Reading a nanobody interface with plastocyanin

The target is a plastocyanin from Burkholderiaceae, a member of a family of small copper-binding electron carriers.

Target sequence: MSWHAANLRRRGGPRIGPAWLAGALLASVCFAATVDASASPRTYVVSIEGMRFDPPRLTVHRGDKVVWTNRDPFPHTVSASSHAFDSRSIAANASWTHVVRRSGSYPYLCRFHPTMQGTLTVQ

Starting nanobody sequence: EVQLVESGGGLVQPGRSLTLSCAASGFTDETVQMGWYRQAPGKQRELVAAINLKFTYKADSVKGRFTISRDNAKNSIYLQMNSLRPEDTALYYCAAFDFHNGYAYWGQGTQVTVSS

Here is the predicted structure of the unmutated complex.
Amino acid sequence: MSWHAANLRRRGGPRIGPAWLAGALLASVCFAATVDASASPRTYVVSIEGMRFDPPRLTVHRGDKVVWTNRDPFPHTVSASSHAFDSRSIAANASWTHVVRRSGSYPYLCRFHPTMQGTLTVQ
Amino acid sequence: EVQLVESGGGLVQPGRSLTLSCAASGFTDETVQMGWYRQAPGKQRELVAAINLKFTYKADSVKGRFTISRDNAKNSIYLQMNSLRPEDTALYYCAAFDFHNGYAYWGQGTQVTVSS
Repeated sequence: MSWHAANLRRRGGPRIGPAWLAGALLASVCFAATVDASASPRTYVVSIEGMRFDPPRLTVHRGDKVVWTNRDPFPHTVSASSHAFDSRSIAANASWTHVVRRSGSYPYLCRFHPTMQGTLTVQ
Repeated sequence: EVQLVESGGGLVQPGRSLTLSCAASGFTDETVQMGWYRQAPGKQRELVAAINLKFTYKADSVKGRFTISRDNAKNSIYLQMNSLRPEDTALYYCAAFDFHNGYAYWGQGTQVTVSS
């Protein structure tokens, strides 16, 4: 009983539409050729431990991210002398992320421990 | 007005001990972090020891010889310096920072001279 009804419905099988298949093919070719991720931003990590920035000197490019990770049991800051960036307090075991936007050389220090110094160079 | 008053510096022979004191006033927050720094002639200032409510830090060059402590009732910190060496000769500074302002404050320093 059920199989006879199924066979009758197969006759309604459409010839829908080889025409719309052609449009999709052309669109996919154009997009595949233009994507280039070679300039994707990088992420750098500066460790804060032992009252030091490691590495103490770092060179990055505009658009990159720099993450300062505080591994000390003391709060620290990442404060540029130019005022270009200032993390404010980074608590013990916390991190602070900065996206660099402008080329230059940026000496920075910890305001709580001013002998802790580093330099971020942005190309 | 924040004030830091150091005391206890002097001239001592190698192998002897000295206790530095620093009294802090003008802070409104009991969680003030404090430390001892030193600057030898011709050298950059360096961190010697630091203290907050829970933790202490000591530079590797003074581990086993120096001890930092605090008395919260007096808003004071101390540096016990044992087994003093000629290379410990320096001007010793107390430092503190105000959490609300986010800057370090400095005393005028106390001279420690270790010499025969």

The site is made mostly of loops and is largely nonpolar. The starting binder's CDR2 covers target G50, M51, P73 and F74, its CDR1 meets F74 and P75, and its CDR3 and framework reach F112, P114 and T115. Both chains are numbered sequentially, without an antibody numbering scheme.

Every structure and every change in binding described here is predicted, not measured. Each mutant is made from the best design so far, called the template, and compared with it.

Mutant 1 changes binder F to L at position 55 and Y to N at position 57. F55 rests on target P73 and F74, and Y57 on target G50, M51 and F74. Is the target predicted to be held more firmly than by the template?

Result: No, far less firmly. No reliable pose emerges. Losing both rings probably strips away nonpolar packing, though their shares cannot be separated.

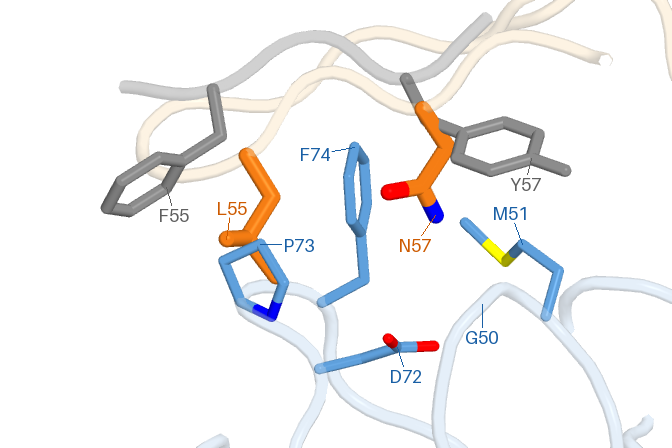
Binder F to L at 55 and Y to N at 57, overlaid on the template's pose, with old side chains gray, new ones orange, and target G50, M51, P73 and F74 blue. Only one of the repeated predictions is pictured each time, with dashes for its possible hydrogen bonds; some don't hold up in repeat predictions, and the text doesn't count them.

Mutant 2 changes only F to I at position 55, replacing the binder ring that lies against target P73 and F74. How does this alter predicted binding?

Result: It erodes predicted binding, and the binder's placement becomes uncertain. Isoleucine is also hydrophobic, so phenylalanine's flat shape probably matters against proline and another aromatic ring.

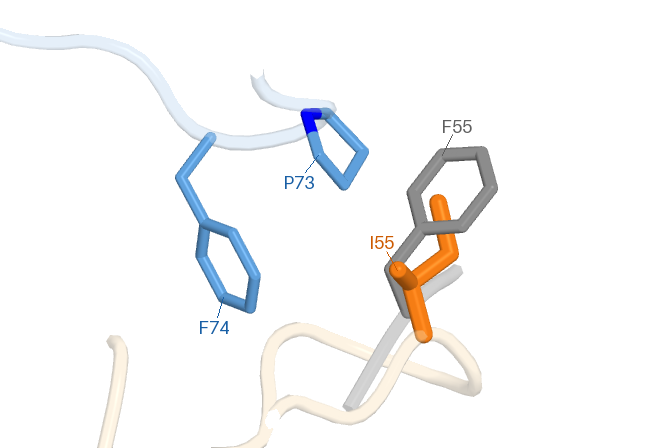
Binder F to I at 55, beside target P73 and F74.

Mutant 3 changes Y to E at position 103, a CDR3 residue with no lasting target contact. What is the consequence for binding?

Result: Predicted binding is essentially unaltered, and the template stays. Glutamate finds no steady partner either, which may be why the new charge is tolerated.

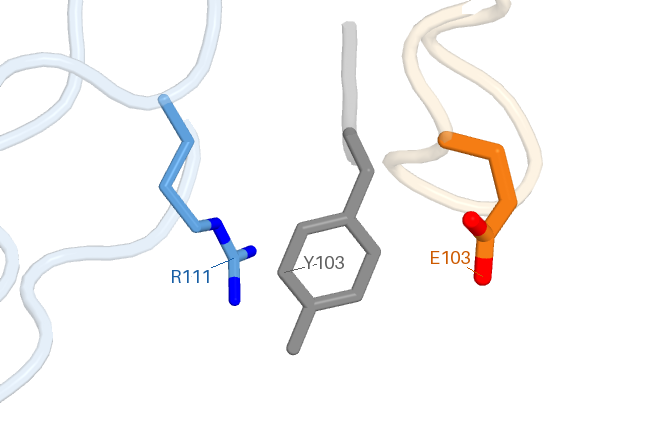
Binder Y to E at 103, with target R111.

Mutant 4 changes I to L at position 51, where the binder only grazes target F74. Would it be a poorer binder?

Result: Yes, it is predicted to be poorer, and its pose is unresolved. So slight a contact explains little, but isoleucine may support the shape of CDR2.

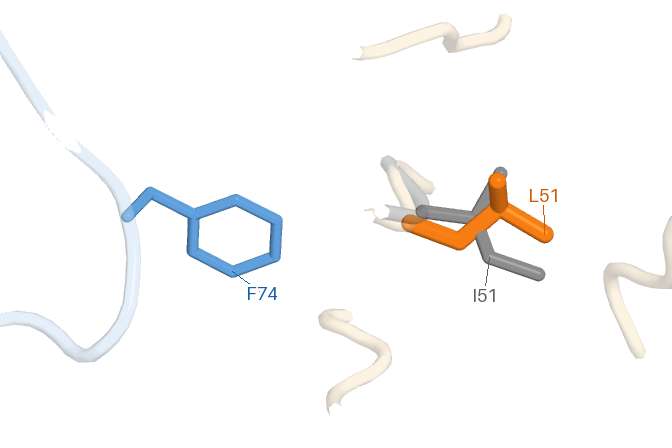
Binder I to L at 51, with target F74.

Mutant 5 changes Q to T at position 33 and G to E at position 102. Binder Q33 lies against target F74 and P75, while G102 brushes target R111 and F112. Is it predicted to improve on the template?

Result: No, it is a large step backward, with no dependable pose. Threonine may be too short, or glutamate may sit badly beside target F112 despite the nearby arginine.

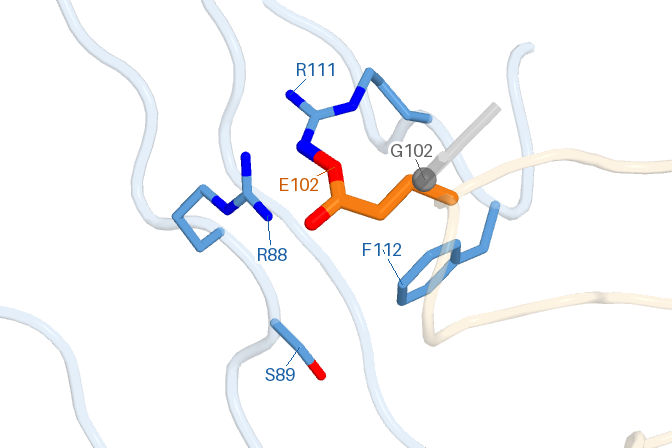
Binder G to E at 102, with target R88, S89, R111 and F112.

Mutant 6 changes F to M at position 55 and F to Y at position 99. Binder F55 meets target P73 and F74, whereas F99 has no consistent contact. Does the modelled grip become firmer?

Result: No, the modelled grip loosens, and the new contacts are uncertain. Flexible methionine may be a poor substitute for a ring, although the mutation at 99 could contribute.

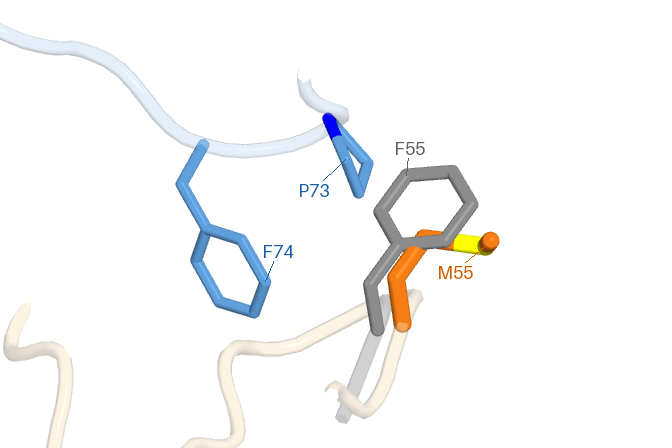
Binder F to M at 55, beside target P73 and F74.

Mutant 7 changes F to W at position 55 and Y to M at position 103. Binder F55 sits on target P73 and F74, and Y103 touches the target nowhere steadily. How does binding change?

Result: Computed binding weakens, without a settled pose. Since position 103 tolerates glutamate, an oversized ring at 55 is the likelier cause, but that mutation is not tested alone.

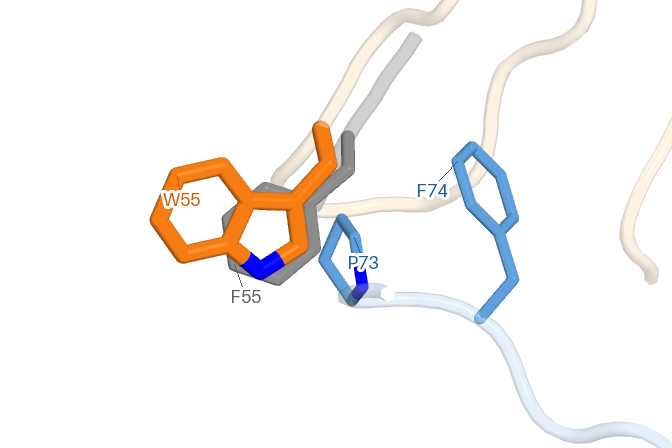
Binder F to W at 55, beside target P73 and F74.

Mutant 8 changes only Q to V at position 33, where the binder leans on target F74 and P75. What follows for binding?

Result: Predicted binding is greatly reduced, and the binder cannot be placed with confidence. Short, branched valine probably lacks the reach or the hydrogen-bonding tip that this position needs.

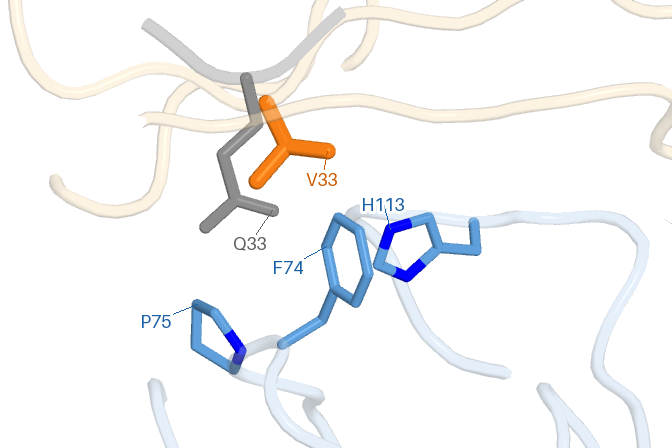
Binder Q to V at 33, overlaid on the template's pose, with target F74, P75 and H113.

Mutant 9 changes Y to R at position 57, replacing the binder ring that covers target G50, M51 and F74. Would binding suffer?

Result: Yes, it is predicted to suffer badly, and no clear pose remains. Arginine is long, but its flexible, charged side chain probably suits this nonpolar patch much less than a ring does.

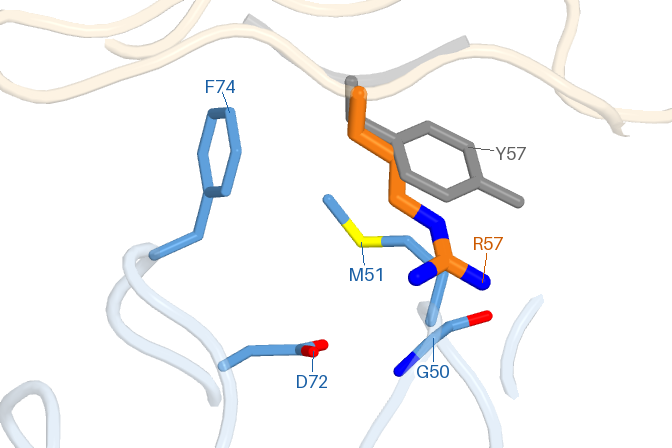
Binder Y to R at 57, overlaid on the template's pose, with target G50, M51, D72 and F74.

Mutant 10 changes I to F at position 51 and F to I at position 55. Binder I51 skims target F74, and F55 presses on target P73 and F74. Is this swap predicted to be an improvement?

Result: No, it is a major setback, with no trustworthy pose. It fares worse than isoleucine at 55 alone, suggesting that phenylalanine at 51 adds harm instead of replacing the lost ring.

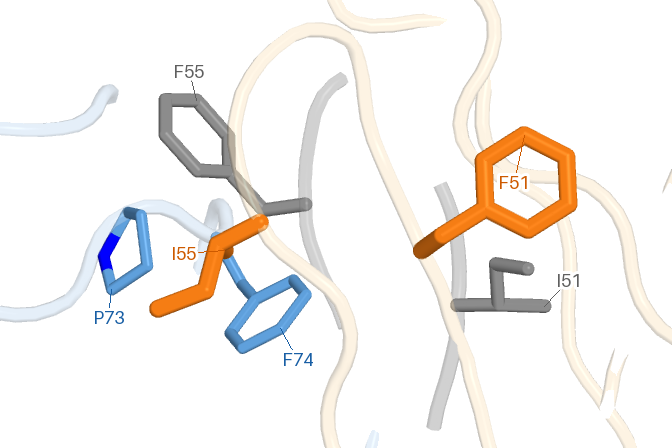
Binder I to F at 51 and F to I at 55, with target P73 and F74.

Mutant 11 changes G to Y at position 102, where CDR3 scarcely reaches target R111 and F112. Is the target expected to be bound more firmly?

Result: Yes, more firmly in the prediction, and this becomes the template. Y102 packs against target R88, R111 and F112. Its ring probably fills space that glycine leaves empty, offering a flat face that suits both arginine and phenylalanine.

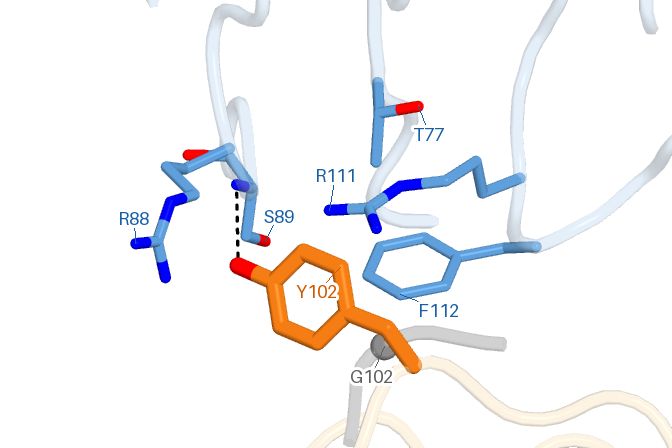
Binder G to Y at 102, with target R88, R111 and F112.

Mutant 12 changes A to I at position 50, where the binder's methyl group meets target F74. What does this do to binding?

Result: It erodes predicted binding, so alanine stays. I50 touches target M51 and H113 as well as F74, but the extra bulk may crowd an already snug spot. More contact need not mean a better fit.

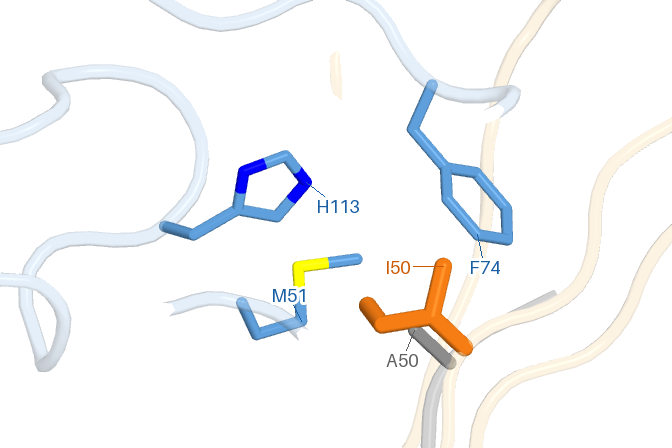
Binder A to I at 50, with target M51, F74 and H113.

Mutant 13 changes Q to W at position 33 and F to M at position 97. In this template, binder Q33 contacts target F74, and F97 contacts target F112. What is the effect on binding?

Result: Predicted binding is sharply reduced, and the pose is in doubt. Tryptophan may not fit at 33, methionine may lose ring-to-ring packing at 97, or both.

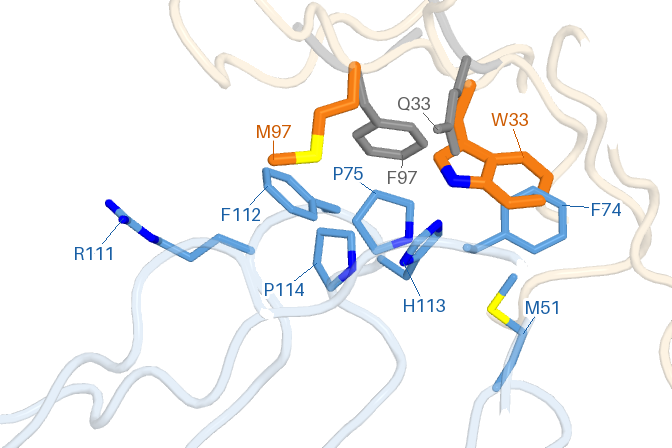
Binder Q to W at 33 and F to M at 97, overlaid on the template's pose, with target F74, P75, F112 and H113.

Mutant 14 changes I to R at position 51, a binder residue in only glancing contact with target F74. Would this make a poorer binder?

Result: Yes, a poorer one by prediction. R51 still just grazes target F74. Binder Q33 gains contact with target H113, but binder A50 loses its packing on F74, suggesting that position 51 acts by positioning its neighbours.

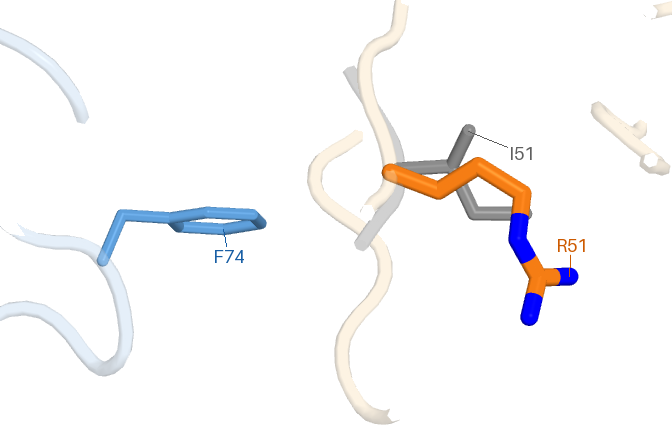
Binder I to R at 51, with target F74.

Mutant 15 changes N to S at position 52 and Y to R at position 102. Binder N52 rests on target F74, and Y102 on target R88, R111 and F112. Is it predicted to surpass the template?

Result: No, it falls far behind and has no convincing pose. The target's arginines may repel R102, and serine may cover less of F74, but neither effect is isolated.

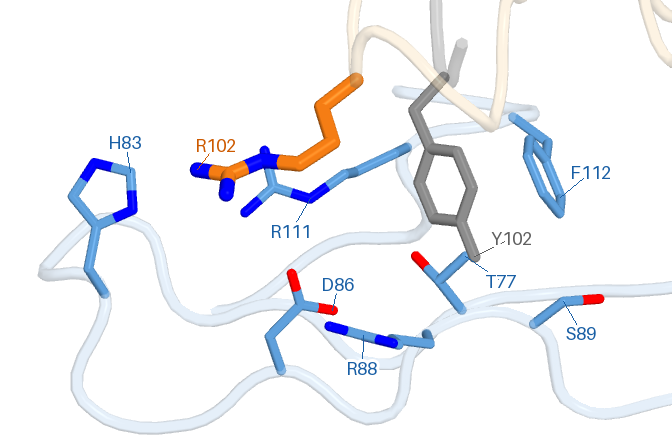
Binder Y to R at 102, with target R88, R111 and F112.

Mutant 16 changes N to W at position 52, where the binder's asparagine lies against target F74. Is the predicted hold firmer than the template's?

Result: Yes, it is firmer, and the mutation is carried forward. W52 spans target F74 and P75, and its broad ring probably covers them better. Elsewhere, binder Q33 gains target H113 and binder Y102 gains target T77, while binder W106 loses target P114.

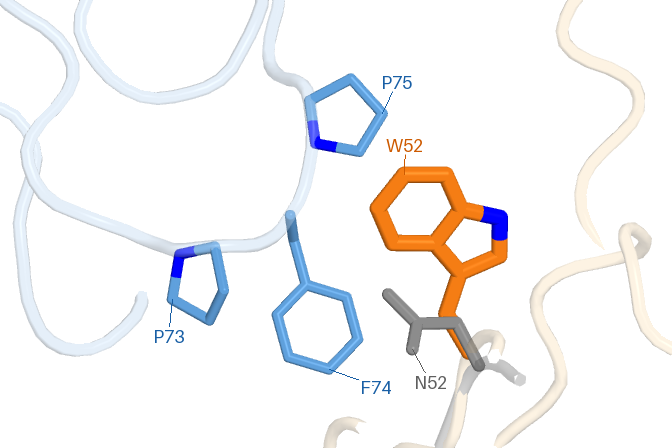
Binder N to W at 52, with target P73, F74 and P75.

Mutant 17 changes F to Y at position 55 and Y to I at position 57. Binder F55 covers target P73 and F74, and Y57 covers target G50, M51 and F74. How does binding respond?

Result: Predicted binding drops steeply, and the template stays. Both positions keep their partners, I57 adds target D72, and binder F97 adds target H113, so the contacts do not explain the drop. Losing the ring at 57 or burying a hydroxyl at 55 might.

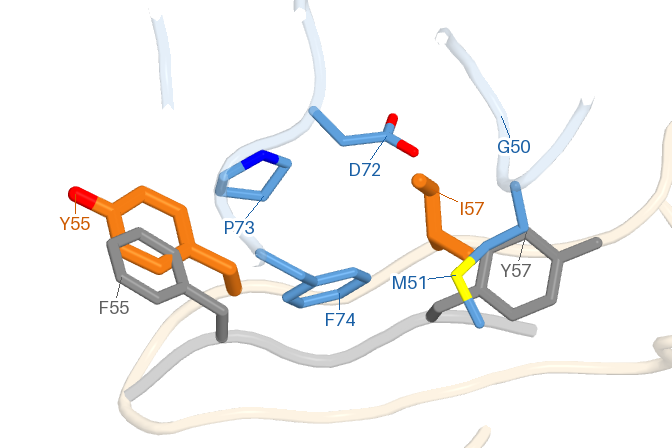
Binder F to Y at 55 and Y to I at 57, with target G50, M51, D72, P73 and F74.

Mutant 18 changes T to V at position 56 and D to Q at position 98. Binder T56 hardly meets target F74, and D98 has no persistent target contact. What is the consequence for binding?

Result: Predicted binding is enhanced, and both mutations are kept. Neither new residue touches the target more than before. Instead, binder Q33 and Y102 gain hydrogen bonds to the backbones of target F112 and S89 respectively, while Y102 leaves target T77. The benefit may come indirectly through loop shape, and cannot be assigned to either mutation alone.

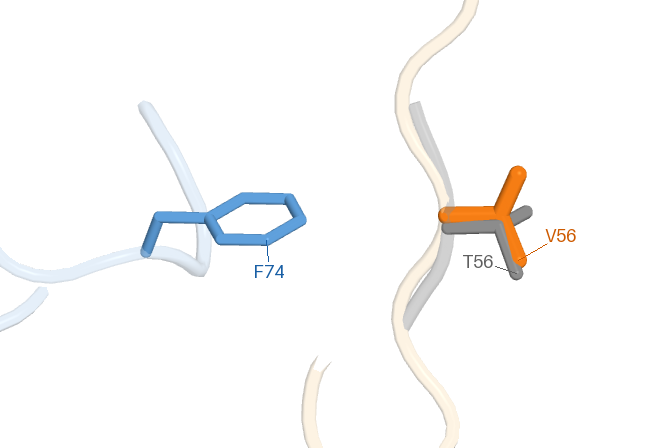
Binder T to V at 56, with target F74.

Mutant 18 is the best design overall, with a confidently modelled interface and far better predicted binding than the start. It carries N to W at position 52, T to V at position 56, D to Q at position 98 and G to Y at position 102.

Final sequence: EVQLVESGGGLVQPGRSLTLSCAASGFTDETVQMGWYRQAPGKQRELVAAIWLKFVYKADSVKGRFTISRDNAKNSIYLQMNSLRPEDTALYYCAAFQFHNYYAYWGQGTQVTVSS

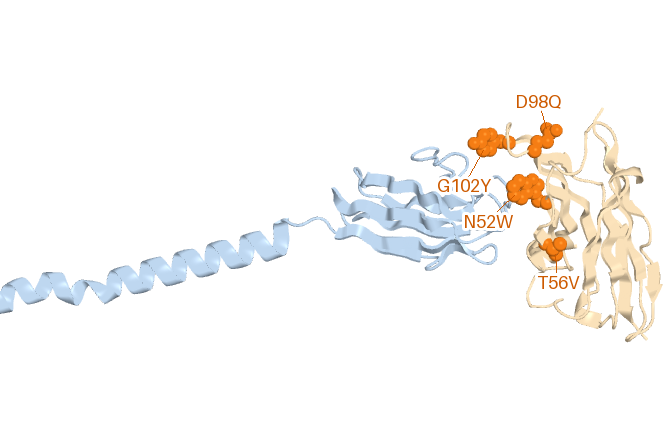
The final complex, with the target pale blue, the binder pale orange, and side chains that differ from the start as orange spheres.

The predictions favor a binder that surrounds target F74 and its neighbours with rings: tryptophan at 52, phenylalanine at 55 and tyrosine at 57. They favor glutamine at 33, which in the final model hydrogen-bonds to target H113 and the F112 backbone. At 102 they favor tyrosine, which lies against target R88, R111 and F112 and hydrogen-bonds to R88 and the S89 backbone.

In support, they prefer a small alanine at 50, isoleucine at 51, and V56 and Q98 as a pair. Binder F97 and F99 add packing around target F112, binder Y37 and L47 meet target T115 and M51 respectively, and binder D60 forms a salt bridge with target R52, though none of these is tested alone.

The predictions argue against giving up the rings at 55 and 57, placing a short, branched side chain at 33, adding bulk at 50, or treating 51 as free to change because it makes little contact. A charged residue at 102 also looks unpromising, but that evidence comes only from double mutants.